Scientist: One residue stands out on this target: a phenylalanine in the loop close to the end of its chain, an oily ring beside a run of other greasy side chains. The protein is a Ubiquitin Mut7-C domain-containing protein from candidate division MSBL1, possibly just one domain of it. The binder is a 76-residue helical minibinder. Here are both chains.

Target: MTVELKLFGDLKIKSPISEKRNGYPAISKSDLSKARTGKDLIKIHGINRAEIGHFFLNGKFAKLEDELRDGDSLTVFPRNMLMPCFY
Starting binder: ESLKEYVKIAYKIWKKTKSAEAVIKFLKYAAKEIKKAGSKAFHKSKMKQEFLNTLIELIRSDPKIFENYLKYILGQ

Colleague: That phenylalanine is F86. The site also has aromatic F8, F56 and F77, plus charged K6, D10 and K12. All shifts in binding discussed here are predictions, not measurements, and the structures are computed too. The starting design is the first incumbent.

Scientist: Take K4R. Binder K4, on helix 1, rests against target F86. Is this swap predicted to weaken the interaction?

Colleague: No, the predicted interaction is essentially unaffected, so the incumbent stays. R4 only grazes F86. Both side chains are long and positive, which probably explains why little changes.

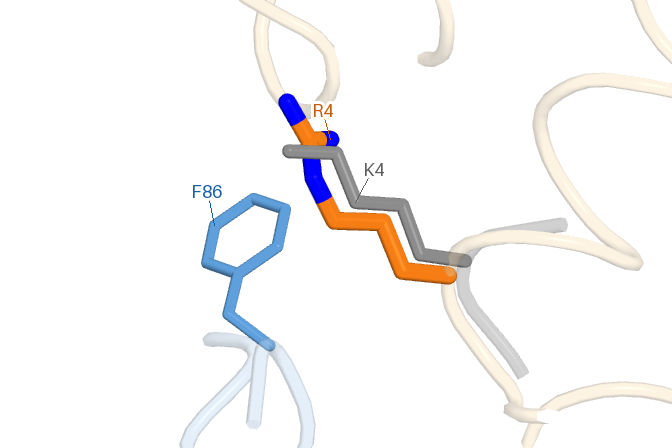
K4R on the binder, with the old side chain in gray, the new one in orange and target F86 in blue. Throughout, dashed lines are the polar contacts of just the one model drawn; only those that persist from model to model count as bonds in the text.

Scientist: Next, D62Y. Binder D62 sits in the loop before helix 4 and forms a salt bridge with target K6. What is the binding consequence?

Colleague: Much reduced binding, by prediction; the incumbent stays. Y62 still lies against K6, but the binder's modelled pose shifts, and F51 loses M81 while E57 loses F8. Tyrosine has no negative charge to pair with the lysine, a likely part of the cost.

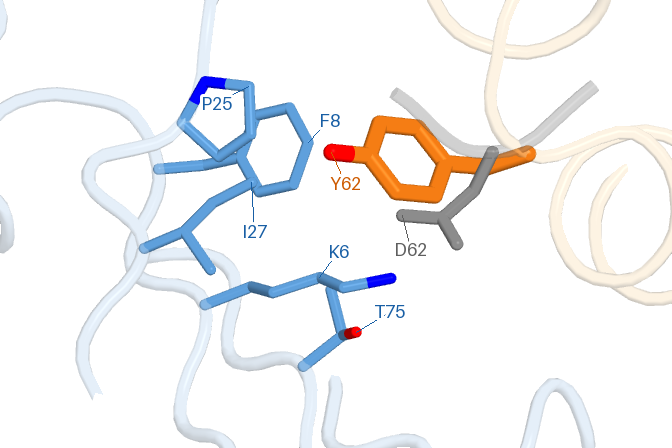
D62Y on the binder, shown with target residues K6, F8, P25, I27 and T75.

Scientist: Then E57T. Binder E57, on helix 3, touches target F8, G23 and Y24, hydrogen-bonds to the backbone of G9 and forms a salt bridge with K12. Does the mutant bind more weakly or more strongly?

Colleague: Neither, as predicted, and the incumbent stays. T57 keeps F8 and G23 but loses both polar links. Elsewhere, binder F51 trades M81 for M83, and N68 gains a hydrogen bond to the backbone of G59. Those new contacts may offset the loss.

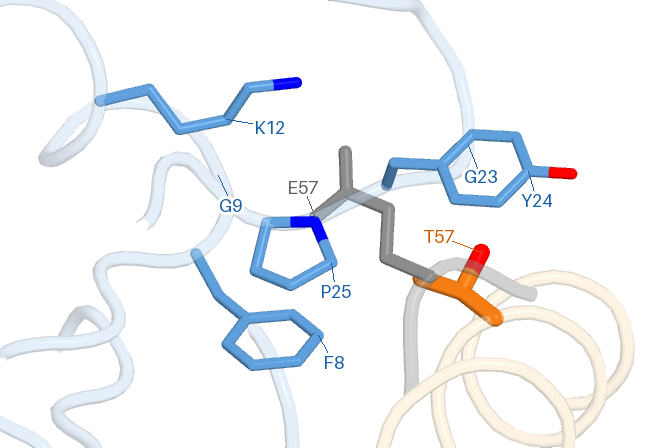
E57T on the binder, shown with target residues F8, G9, K12, G23, Y24 and P25.

Scientist: R60Y is also on helix 3. Binder R60 packs on target G23 and Y24 and hydrogen-bonds to the backbone of G23. Would the mutant be expected to hold on as well as before?

Colleague: No, it is predicted to hold on less well, and the incumbent is kept. Y60 still packs on Y24, but contact with G23 is gone, hydrogen bond included. Stacking one aromatic ring near another apparently doesn't make up for that.

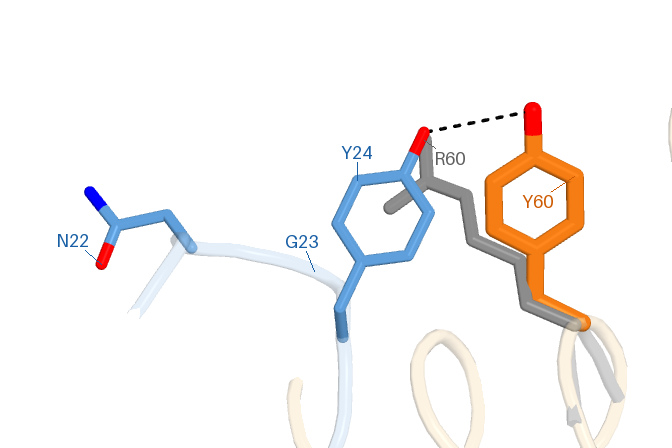
R60Y on the binder, shown with target residues N22, G23 and Y24.

Scientist: Back to helix 1 for L3F. Binder L3 packs on target F86. Is the swap a predicted upgrade over the incumbent?

Colleague: No, it's a sideways move in the predictions, so the incumbent stands. F3 reaches C85 as well as F86, and binder F51 picks up M83. One oily side chain replaces another, so the character of the contact hardly changes.

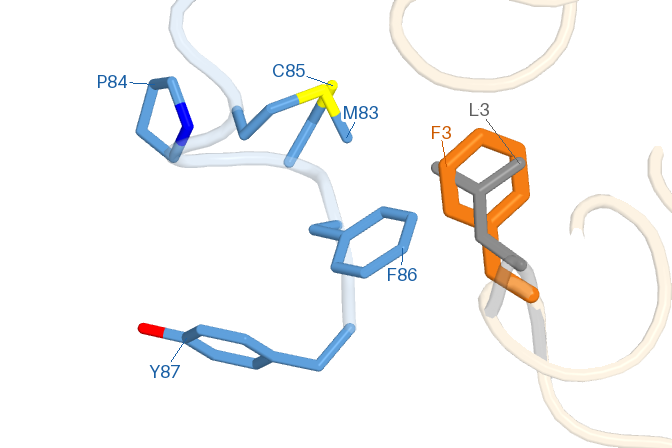
L3F on the binder, shown with target residues M83, P84, C85, F86 and Y87.

Scientist: Now L58E. Binder L58, on helix 3, packs on target F8 and F77. Does this swap weaken the modelled interaction?

Colleague: Yes, it is predicted to weaken it, and the incumbent stays. E58 remains beside both rings, and binder S61 and N68 even gain hydrogen bonds, to K6 and to the backbone of G59. I73 loses F86, though. A negative charge is probably a poor companion for two oily aromatics.

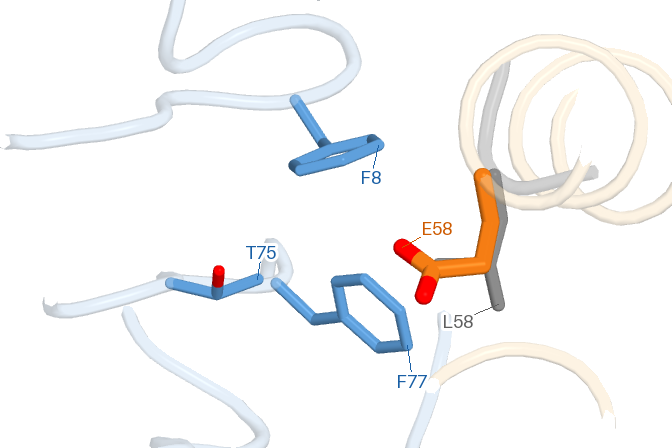
L58E on the binder, shown with target residues F8, T75 and F77.

Scientist: K48R, on helix 3. Binder K48 hydrogen-bonds to the backbone of target Y87. What consequence is predicted?

Colleague: Unaltered binding, and no new incumbent. R48 makes no steady contact with the target, so that hydrogen bond seems to contribute little in the model.

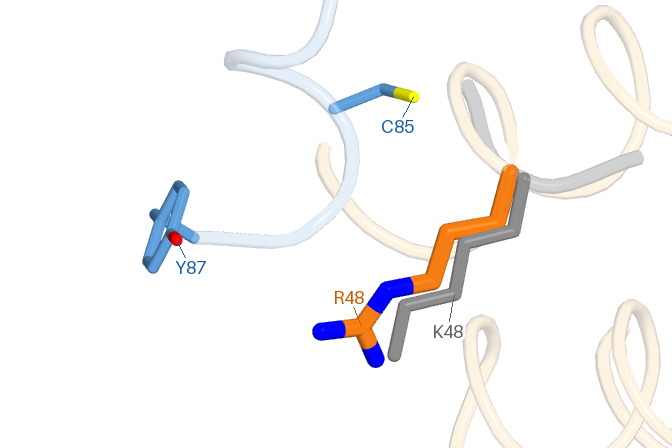
K48R on the binder, shown with target residues C85 and Y87.

Scientist: E57 again, this time E57D. The incumbent's E57 still has its F8, G23 and Y24 contacts, the G9 backbone hydrogen bond and the K12 salt bridge. Is the association predicted to weaken or strengthen?

Colleague: It weakens, by prediction, and the incumbent stays. Yet D57 keeps the salt bridge and all three packing contacts, adds P25, and hydrogen-bonds to the backbones of G23 and Y24 instead of G9. The contacts don't explain the loss, especially as threonine came out level without any salt bridge.

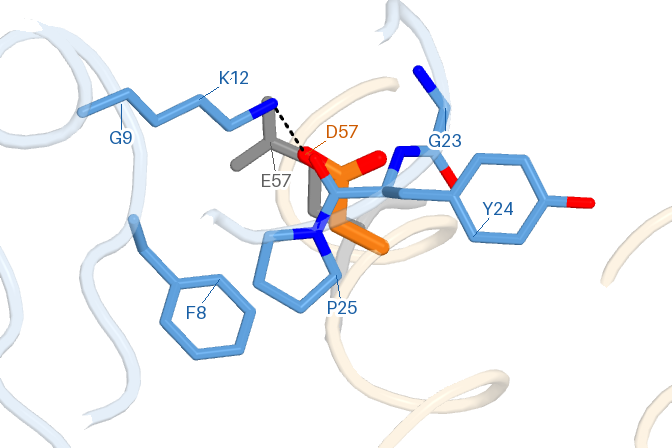
E57D on the binder, shown with target residues F8, G9, K12, G23, Y24 and P25.

Scientist: L58V returns to the helix 3 leucine between target F8 and F77. Should the mutant still hold on as well as before?

Colleague: Yes, and even better, according to the predictions. L58V is carried forward in the new incumbent. V58 keeps both rings, while binder L55 gains M81 and I65 gains F77; T54 loses F8 and R60 loses its packing on G23. A smaller oily side chain may simply fit better here.

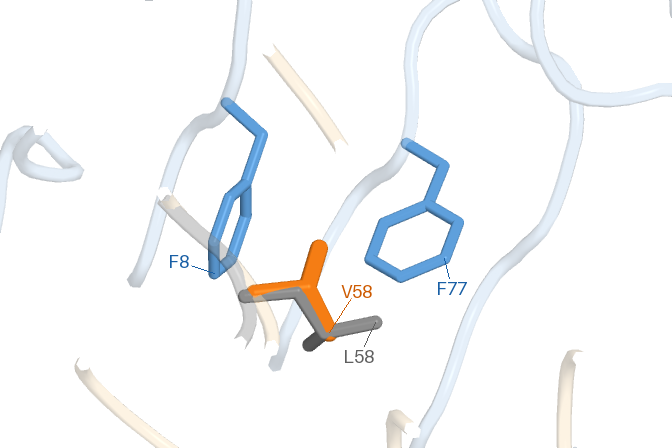
L58V on the binder, shown with target residues F8 and F77.

Scientist: On that incumbent, I65K. Binder I65, on helix 4, packs on target F56, G59, T75 and F77. Is this a predicted upgrade?

Colleague: No, it's a large downgrade in the predictions, and the L58V design remains the incumbent. K65 keeps T75 and F77 but loses F56 and G59, and the D62 salt bridge with K6 disappears. A positive charge likely sits badly against this mostly oily patch.

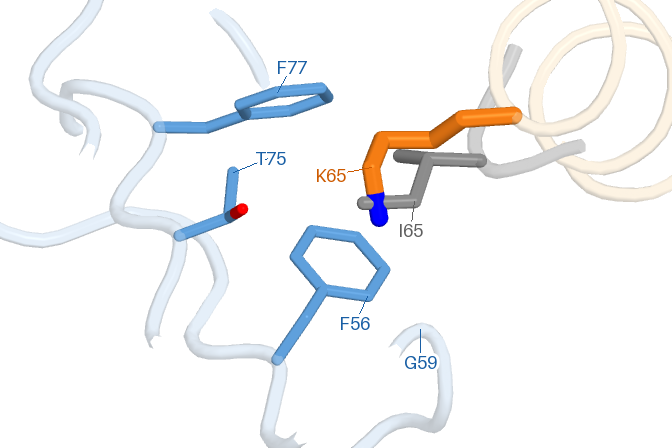
I65K on the binder, shown with target residues F56, G59, T75 and F77.

Scientist: Y69E, also on helix 4. Binder Y69 packs on target H54, F56, F77 and M81 and hydrogen-bonds to the backbone of M81. Does the swap weaken the interaction?

Colleague: Yes, and severely, by prediction; the incumbent stays. The model can't place this mutant reliably on the target, so its contacts can't be read. Glutamate removes the aromatic ring and brings charge to a greasy surface, which probably accounts for much of it.

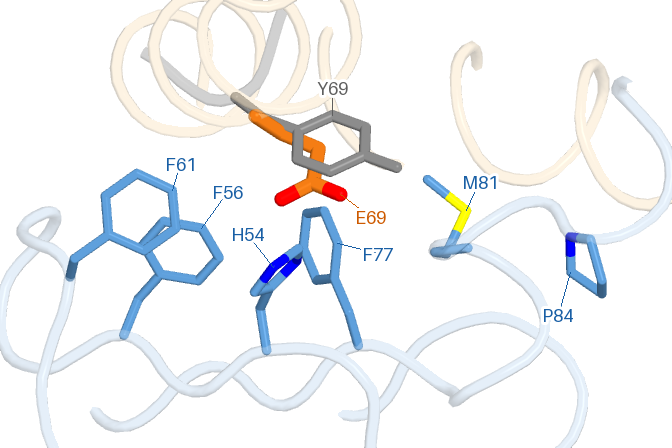
Y69E on the binder, shown with target residues H54, F56, F61, F77, M81 and P84.

Scientist: I65T puts a different residue at the helix 4 isoleucine, which touches target F56, G59, T75 and F77. Summarise the expected consequence.

Colleague: Enhanced binding, as predicted. I65T joins L58V in the new incumbent. T65 keeps F56 and F77 but gives up G59 and T75. Nearby, binder S61 gains a hydrogen bond through its backbone to K6, and D62 gains one to T75. A smaller, uncharged side chain may let those neighbours settle in.

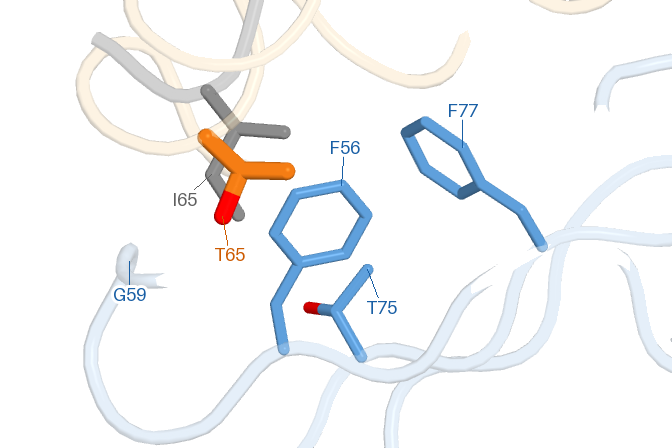
I65T on the binder, shown with target residues F56, G59, T75 and F77.

Scientist: V58F, then. The incumbent's V58 packs on target F8 and F77. Would phenylalanine weaken or strengthen the association?

Colleague: It weakens it a great deal, by prediction, so the incumbent stays. F58 touches the same two rings, but three contacts vanish: K48 with the backbone of Y87, D62 with T75, and K64 with G59. The extra bulk is the likely problem, since the oily character is unchanged.

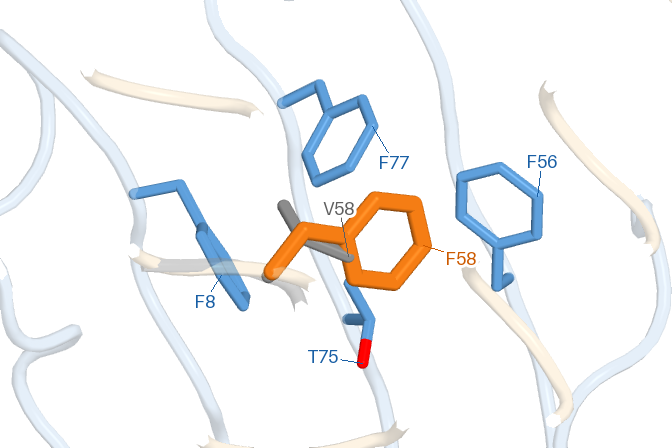
V58F on the binder, shown with target residues F8, F56, T75 and F77.

Scientist: A20P is on helix 2, where binder A20 has no steady target contact. Is the mutant predicted to hold on as well?

Colleague: Yes, just as well in the predictions, and the incumbent is unchanged. P20 doesn't touch the target either, which fits. Proline can disturb a helix, so level predicted binding doesn't show that the swap is harmless to folding.

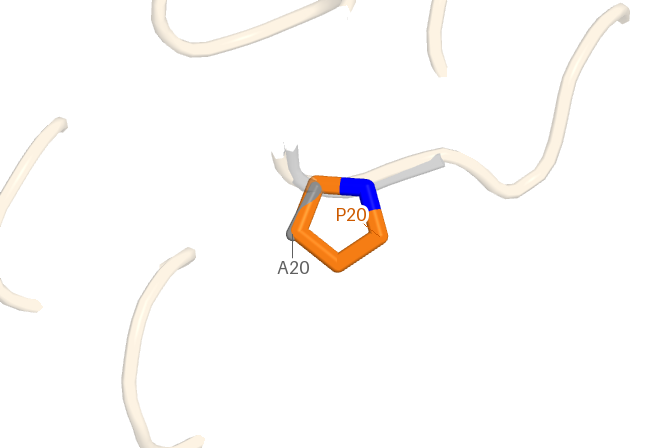
A20P on the binder, with no target residue close enough to be drawn.

Scientist: E50D, on helix 3. Binder E50 sits near target D10, negative beside negative. Is it an upgrade?

Colleague: No, it's a predicted sideways move, and the incumbent stays. D50 makes only slight contact with N80. Both residues are acidic, so the swap never tests removing the charge.

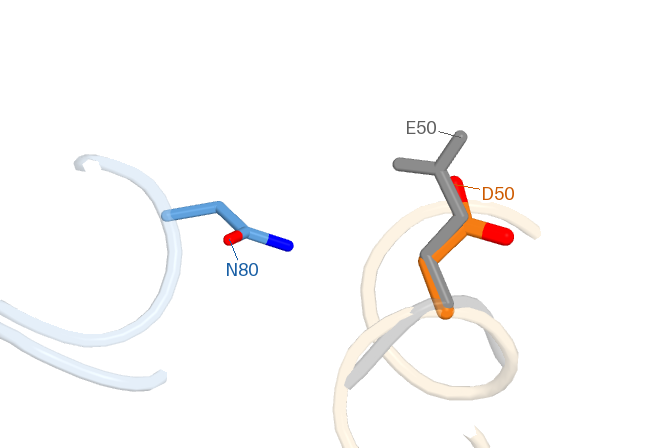
E50D on the binder, shown with target residue N80.

Scientist: Y72L, on helix 4. Binder Y72 packs on target H54, F61 and M83. Does leucine weaken the interaction?

Colleague: Yes, the interaction is predicted to weaken, and the incumbent is kept. L72 holds H54 and F61 but loses M83. The hydrogen bonds from K48 and E57 to the backbones of Y87 and G9 also go, as does I73's contact with P84. Losing the broad aromatic ring is a plausible cause.

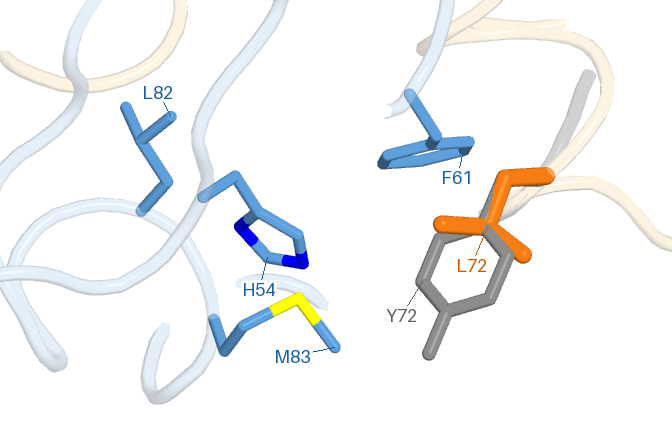
Y72L on the binder, shown with target residues H54, F61, L82 and M83.

Scientist: V7L, on helix 1. Binder V7 packs on target F86. What is the predicted consequence?

Colleague: Unaltered binding, with no change of incumbent. L7 still packs on F86, and binder T54 gains P78. Both side chains are oily, so the contact keeps its nature.

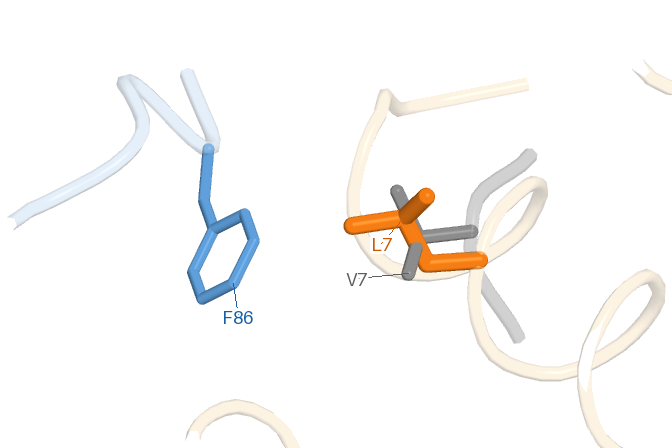
V7L on the binder, shown with target residue F86.

Scientist: So which design finishes as the overall best?

Colleague: The one carrying L58V and I65T, predicted to bind far better than the start.

Final binder: ESLKEYVKIAYKIWKKTKSAEAVIKFLKYAAKEIKKAGSKAFHKSKMKQEFLNTLIEVIRSDPKTFENYLKYILGQ

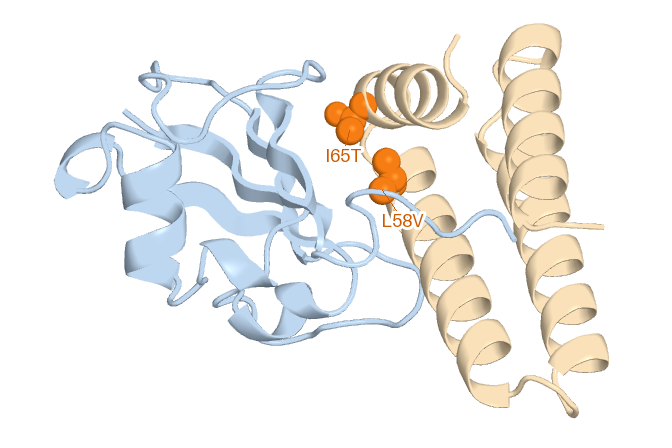
The whole final complex, with the target in pale blue, the binder in pale orange and the side chains that differ from the start as orange spheres.

Scientist: What does this target want from a binder?

Colleague: The predictions favor a compact, uncharged side chain at 58, facing F8 and F77: valine over leucine, with glutamate and bulky phenylalanine both worse. At 65, near F56 and F77, they favor threonine over isoleucine and strongly disfavor lysine. That threonine was only tried alongside V58, so its benefit alone is unknown.

Scientist: And the other positions?

Colleague: Keep the aromatic tyrosines at 69 and 72, against H54 and its greasy neighbours; glutamate at 69 is especially costly. Keep arginine at 60 for G23, and aspartate at 62, near K6 and T75, rather than tyrosine. Position 57 is less clear: threonine matches glutamate, but aspartate does worse. Helix 1 tolerates the similar swaps tried around F86, and K48R and E50D also change little. Above all, avoid putting charge or excess bulk against the aromatic patch.